# Editing a minibinder against a hemerythrin-like protein

The target is a hemerythrin-like metal-binding protein from Desulfurobacteriaceae.

Target sequence: MGALIEPKDLPLTAYEGMNAVHLRELGILNRLYSALGGEADDSEVEKLFREFIEDVENHFSYEEELMKLTYFFAFDCHHGEHNRVRQELKEVFNRWLKTKDRKAALNYFESTFKPWIVEHINTMDTVTAQWVAKSLFNIGGALPG

Starting binder sequence: ELERLRRLLRREVREPDAPELARQAFEAFERAYRRWRRRGRPPTESERSTMEFNAAVVRHFARLRR

This is the structural model for those sequences.
């Protein structure tokens, strides 16, 4: 089973902290995808799925704290999109727990999550990262000066 | 409505001093808007969220010029 998202296809932002979190998530996501499509048993898939859910929560919380720290003017919209996806993933995971339907889970990641994460990084995260990088640079410059 | 909002945002990013980030935000808004128009049905939740986010970016920088 090939990777769901190749590292070269993961967009980069202006803030390296966010790039690192996105890269960590890519690794976890690709392992879960491989397990769903391969020979791993349902217990190993469940373990990886829980790891992915935890990673997404850490990813979203990290970005939300950066947005709060820097008073990002579009926090409500970005936070709202994170909340939509948090709920979506909860529903997808609960369906996995109930049905163990690998085809349904694979379809979700291929057809919904992958296009979403690439677009989300290219739109909301790109603007957020540029704002965060600029804001933190300005705070550092003012404080030392 | 969305078409009226689109025209207002386009005017803002055509100003000579519009920041590059505002121009990028309008381009993202325009992509979602055009996709919605071609389908002929209400925007998906994600499309609406994208348009709202990018409109907020453009409006933020327009307010700074006042």
């Amino acid at each position: 089973m090939g990777a769901l998202i190749e590292p070269k296809d993961l967009p980069l932002t202006a803030y390296e902290g966010m790039n690192a979190v996105h890269l960590r998530e890519l690794g976890i996501l690709n392992r879960l995808y491989s397990a769903l499509g391969g020979e791993a048993d349902d217990s190993e898939v469940e373990k990886l799925f829980r790891e992915f859910i935890e990673d997404v929560e850490n990813h979203f919380s990290y970005e939300e704290e950066l947005m709060k720290l820097t008073y990002f003017f579009a926090f409500d919209c970005h936070h709202g999109e994170h909340n939509r996806v948090r709920q979506e993933l909860k529903e997808v995971f609960n369906r996995w727990l109930k049905t163990k339907d690998r085809k349904a889970a694979l379809n979700y990641f291929e057809s919904t999550f992958k296009p979403w994460i690439v677009e989300h990084i290219n739109t909301m995260d790109t603007v957020t990262a540029q704002w965060v990088a600029k804001s933190l640079f300005n705070i550092g410059g003012a404080l030392p000066g | 409505e969305l078409e009226r909002l689109r025209r207002l945002l386009r005017r803002e990013v055509r100003e000579p001093d519009a920041p590059e980030l505002a121009r990028q935000a309008f381009e993202a808004f325009e992509r979602a808007y055009r996709r919605w128009r071609r389908r002929g049905r209400p925007p998906t939740e994600s499309e609406r969220s994208t348009m709202e986010f990018n409109a907020a970016v453009v409006r933020h920088f327009a307010r700074l010029r006042r």

All structures and binding outcomes here are computer predictions, not measurements.

## Trial 1: Q24→G + R31→I

Both residues sit on binder helix 2, where Q24 grazes target Q130 and R31 grazes target E119 and T123. Predicted binding is much weaker, with no reliable binding pose. Glycine may loosen the helix, and isoleucine removes a positive charge near an acidic residue. The starting design remains the template, the best design so far, on which each trial builds.

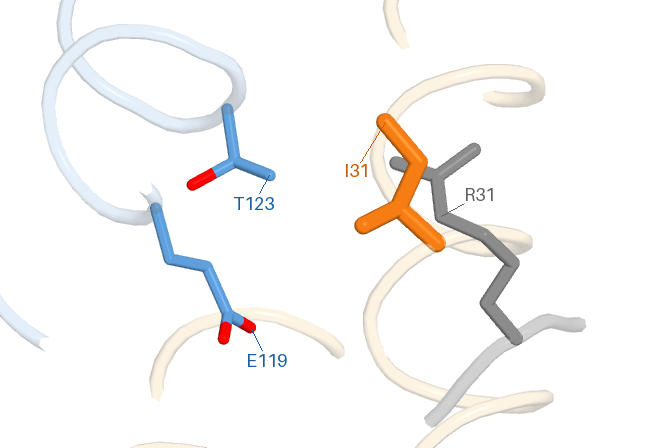
R31→I beside target E119 and T123, with the old side chain gray, the new one orange and target residues blue. Each close-up shows one of several predicted models, with close polar atoms joined by dashes; the discussion ignores those that don't recur across predictions.

## Trial 2: R31→P + F53→M

R31 lies near target E119 and T123, while F53, on binder helix 3, nestles against target F72, A74, C77, M124 and V127. The pair is predicted to be harmful and is dropped. No dependable pose emerges: proline could disrupt helix 2, and flexible methionine may fill the hydrophobic patch less well than a ring.

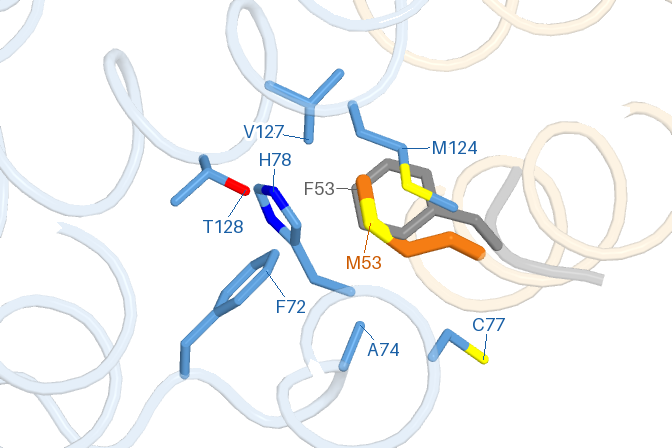
F53→M among target F72, A74, C77, H78, M124, V127 and T128.

## Trial 3: Q24→K + E45→M

Q24 brushes target Q130, and E45, on helix 3, rests against target R84. Predicted binding weakens, so the template stays. The pose is uncertain. Losing an acid beside R84 could matter, but so could the new lysine.

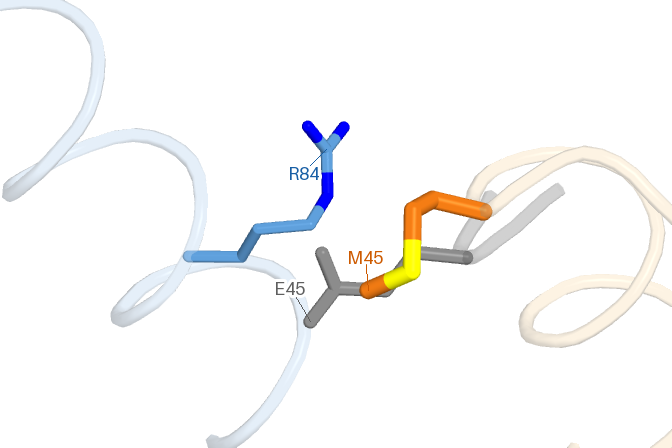
E45→M next to target R84.

## Trial 4: T50→L + V57→A + F61→P

Along helix 3, T50 grazes target M124, V57 sits against target F73 and V127, and F61 brushes F73. These edits are predicted to be harmful together and are discarded. The model finds no convincing pose, perhaps because alanine leaves a gap or proline distorts the helix. Leucine's own effect cannot be separated.

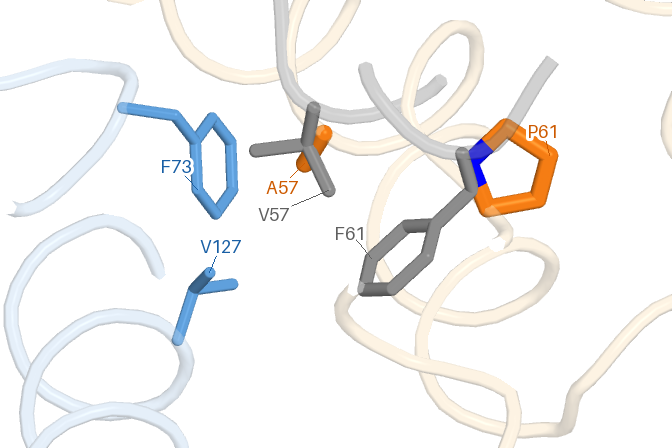
V57→A and F61→P with target F73 and V127.

## Trial 5: E45→M + T50→A

E45 leans on target R84, and T50 just reaches target M124. The combination is predicted to be harmless, with no gain to change the template. M45 still meets R84, A50 makes no lasting contact, and binder R31 gains a salt bridge to target E119. Position 45 apparently needs no acid, which shifts suspicion in trial 3 toward Q24→K.

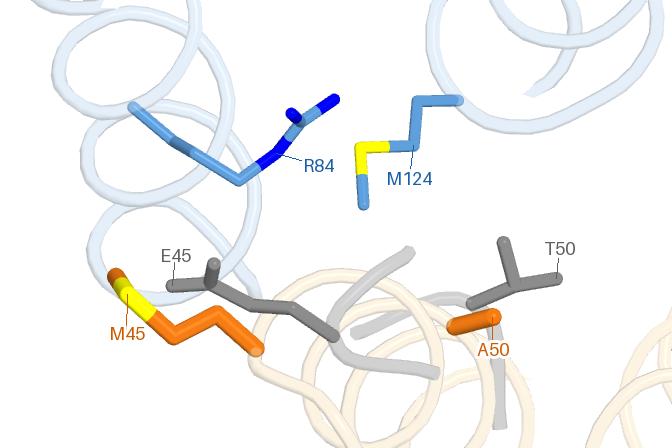
E45→M and T50→A with target R84 and M124.

## Trial 6: L21→D + E45→R

L21, on helix 2, lies against target V127 and Q130, and E45 against target R84. Predicted binding is about the same, and the template stands. D21 loses the leucine's contacts, while R45 stays against R84 despite their like charges. Neither original side chain seems essential.

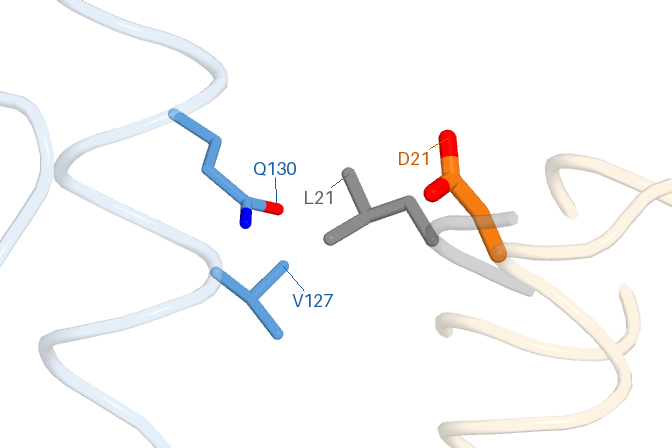
L21→D near target V127 and Q130.

## Trial 7: L21→I + Q24→R

L21 contacts target V127 and Q130, and Q24 skims Q130. There is no real change in predicted binding, so neither edit is kept. I21 holds on to V127, R24 finds no stable partner, and binder R31 again pairs with target E119. Since arginine is tolerated here, positive charge alone is a poor explanation for trial 3.

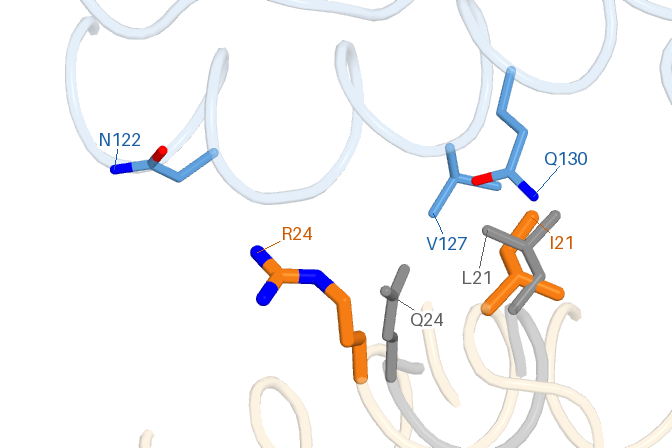
L21→I and Q24→R with target N122, V127 and Q130.

## Trial 8: L21→I + T50→F + H60→V

L21 meets target V127 and Q130, T50 grazes target M124, and H60, on helix 3, rests on target F73. The set is predicted to be harmless but no better, leaving the template unchanged.

I21 contacts V127, F50 reaches target T123, and V60 and binder A56 lie against F73. Binder S46 gains packing and a hydrogen bond with target R84, but binder E45 leaves R84 and binder S49 loses its hydrogen bond to target E81. The gains and losses may cancel.

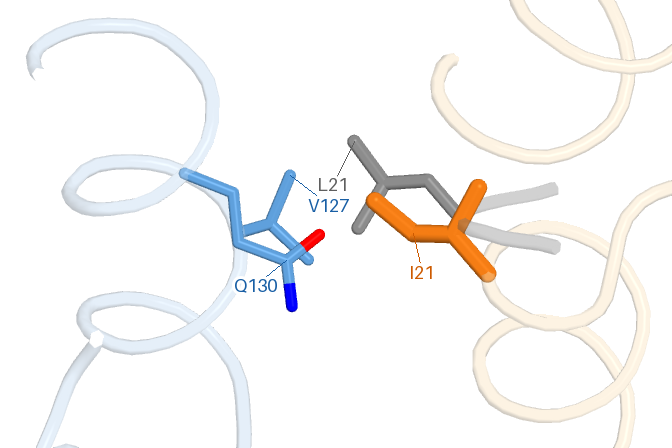
L21→I beside target V127 and Q130.

## Trial 9: F53→E + A56→S + F61→Y

F53 fills the patch around target F72, C77 and M124, while A56 and F61 lightly touch target F73. Predicted binding becomes far weaker, and all three edits are dropped. No pose is trustworthy. The likeliest cause is glutamate, since burying a charge among hydrophobic side chains is costly.

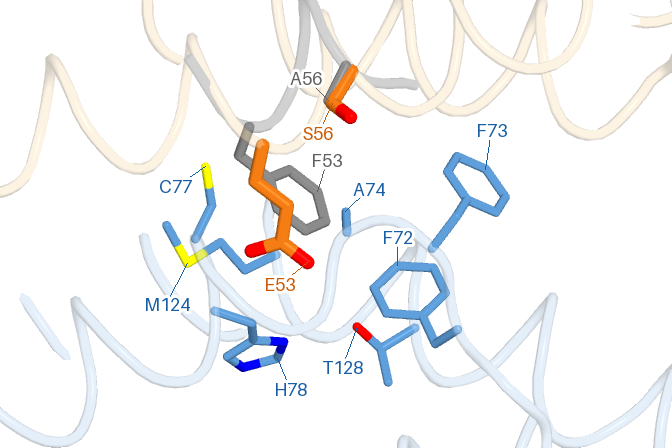
F53→E and A56→S with target F72, F73, A74, C77, H78, M124 and T128.

## Trial 10: E20→Q + E45→G + T50→L

E20, on helix 2, has no lasting target contact, E45 rests on target R84, and T50 grazes target M124. The trio is predicted to be very helpful and becomes the new template.

L50 now lies against target E119 and T123, G45 only skims target E81 and R84, and Q20 makes no steady contact. Binder S49 adds packing against E81, and binder F53 reaches target H78. Leucine's extra nonpolar surface and the room left by glycine may seat helix 3 better, though no edit is isolated. T50→L also appeared in trial 4, so its partners there probably caused that loss.

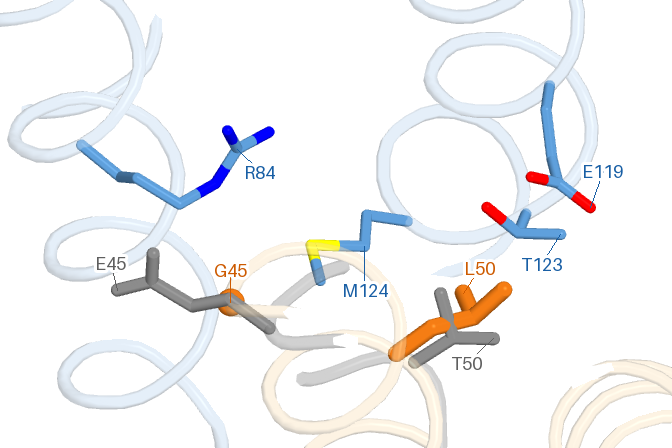
T50→L and E45→G with target R84, E119, T123 and M124.

## Trial 11: R31→L + F53→Y

R31 brushes target T123, and F53 sits in its pocket, now including target H78. Predicted binding is much weaker, so the template is retained. The binder has no well-defined pose. Tyrosine's hydroxyl may not fit the pocket, though losing the arginine could also contribute.

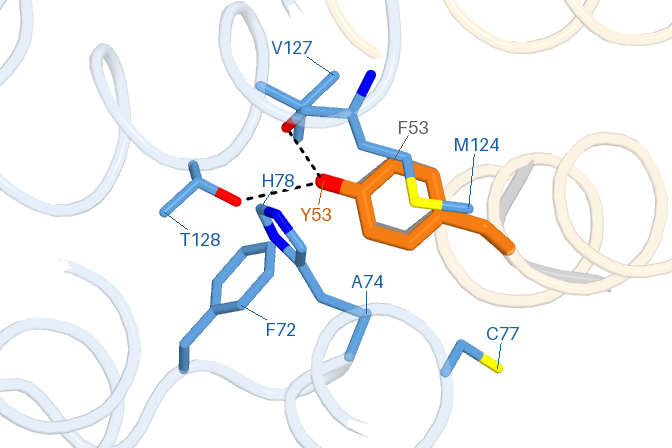
F53→Y among target F72, A74, C77, H78, M124, V127 and T128.

## Trial 12: E12→A + S46→A

E12, on helix 1, has no steady contact, and S46, on helix 3, skims target E81, R84 and W116. The pair is predicted to be helpful, and both edits join the template.

A12 stays off the interface, and A46 still grazes E81 and R84. Binder F61 settles onto target F73, while binder L21 eases off target Q130. These small shifts hardly explain the gain; alanine's preference for helices may contribute.

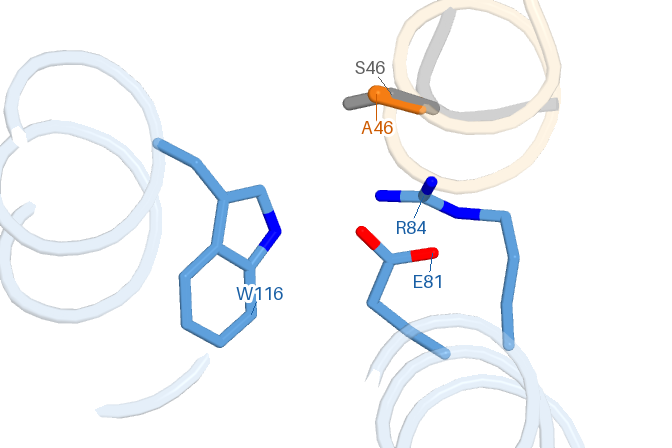
S46→A near target E81, R84 and W116.

## Trial 13: G45→Y + S49→N + F53→I

G45 skims target E81 and R84, S49 packs and hydrogen-bonds with E81, and F53 occupies the hydrophobic pocket. This set is predicted to be very harmful and is discarded. No reliable pose is found. Larger residues at 45 and 49 may crowd the E81 region, and branched isoleucine may be a poor match for a flat ring's space.

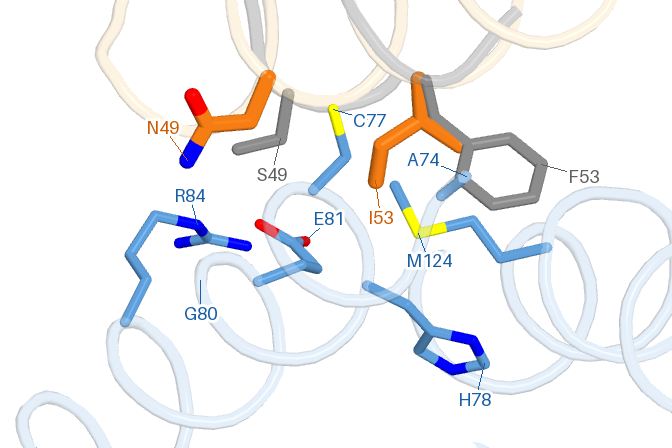
F53→I and S49→N, laid onto the earlier design's pose, with target A74, C77, H78, G80, E81, R84 and M124.

## Trial 14: A46→M + S49→A + E52→L

On helix 3, A46 grazes target E81 and R84, S49 hydrogen-bonds to E81, and E52 brushes target C77. Predicted binding ends up far weaker, and the template holds. The pose is again unresolved, even with F53 intact. Alanine cannot make serine's hydrogen bond, and methionine may be too bulky at 46, but E52→L cannot be excluded.

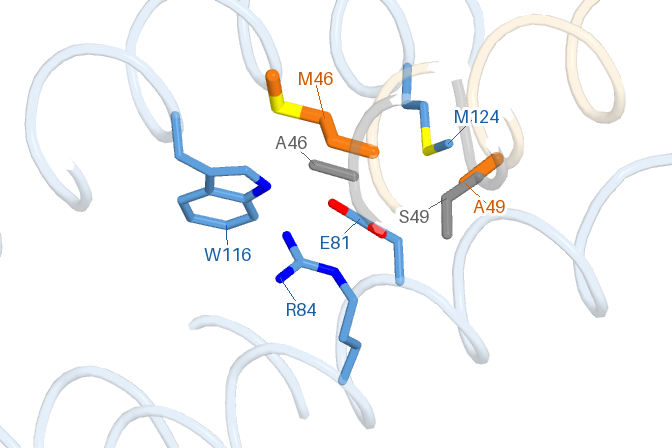
S49→A and A46→M with target E81, R84, W116 and M124.

## Trial 15: L21→I + F61→Y

L21 now only grazes target Q130, and F61 rests on target F73. Predicted binding is stronger, and both edits are carried forward.

I21 lightly touches target V127 and Q130, and Y61 keeps the contact with F73. Tyrosine may suit this edge by retaining a ring while offering a hydroxyl to water. L21→I accompanied no gain in trials 7 and 8, hinting at Y61, but the template was different and the contacts do not settle it.

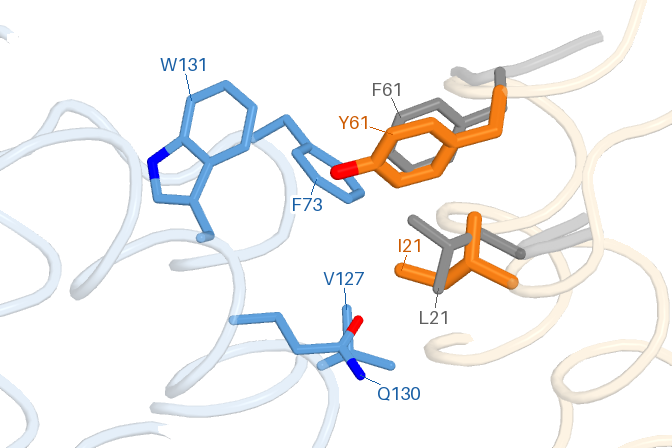
F61→Y and L21→I with target F73, V127, Q130 and W131.

## Trial 16: E15→R + R65→P + R66→Q

These binder residues all lie in loops, without lasting target contacts. The edits are predicted to be harmless, bring no gain and are not kept. The replacements make no steady contacts either, which probably explains the indifference.

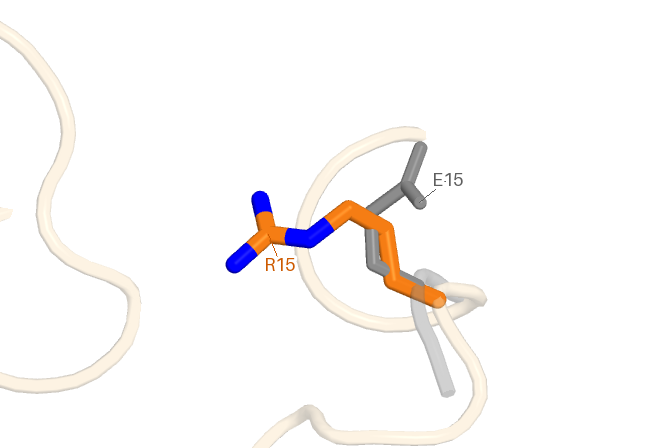
E15→R, with no target residue close enough to be drawn.

## What this target wants from a binder

The best design comes from trial 15 and carries E12→A + E20→Q + L21→I + E45→G + S46→A + T50→L + F61→Y. Its predicted binding is much stronger than the starting design's, and its interface is modelled with confidence.

Final binder sequence: ELERLRRLLRRAVREPDAPQIARQAFEAFERAYRRWRRRGRPPTGAERSLMEFNAAVVRHYARLRR

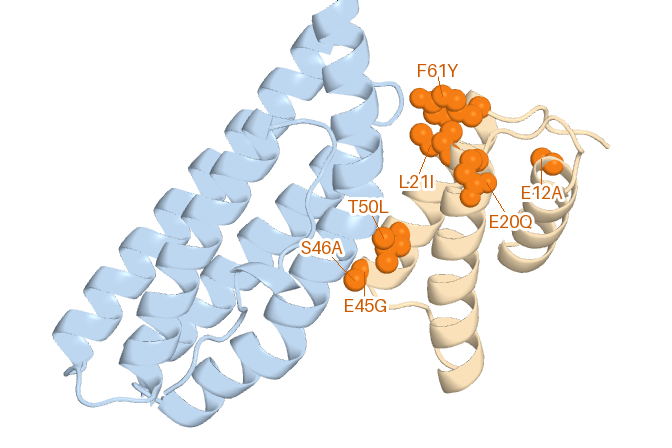
The final complex, with the target pale blue, the binder pale orange and side chains that differ from the start as orange spheres.

The predictions favor an interface carried by binder helix 3, centered on phenylalanine at 53 against target F72, A74, C77, H78, M124 and V127. Every trial replacing it weakens predicted binding, although always alongside other edits.

Around it, they favor serine at 49 to hydrogen-bond with target E81, leucine at 50 against target E119 and T123, and small residues at 45 and 46. Further along, binder V57 supplies nonpolar contact with target F73 and V127, binder H60 meets target F73 and W131, and aromatic binder Y61 also rests on F73. From helix 2, binder R35 forms a salt bridge with target E119, though no trial tests it.

The predictions argue against charge or altered shape at 53, prolines within helices, and losing S49's hydroxyl while adding bulk nearby. Replacing binder R31 also warrants caution, since every such trial fares worse. Binder position 21 and the tested loop positions appear more forgiving.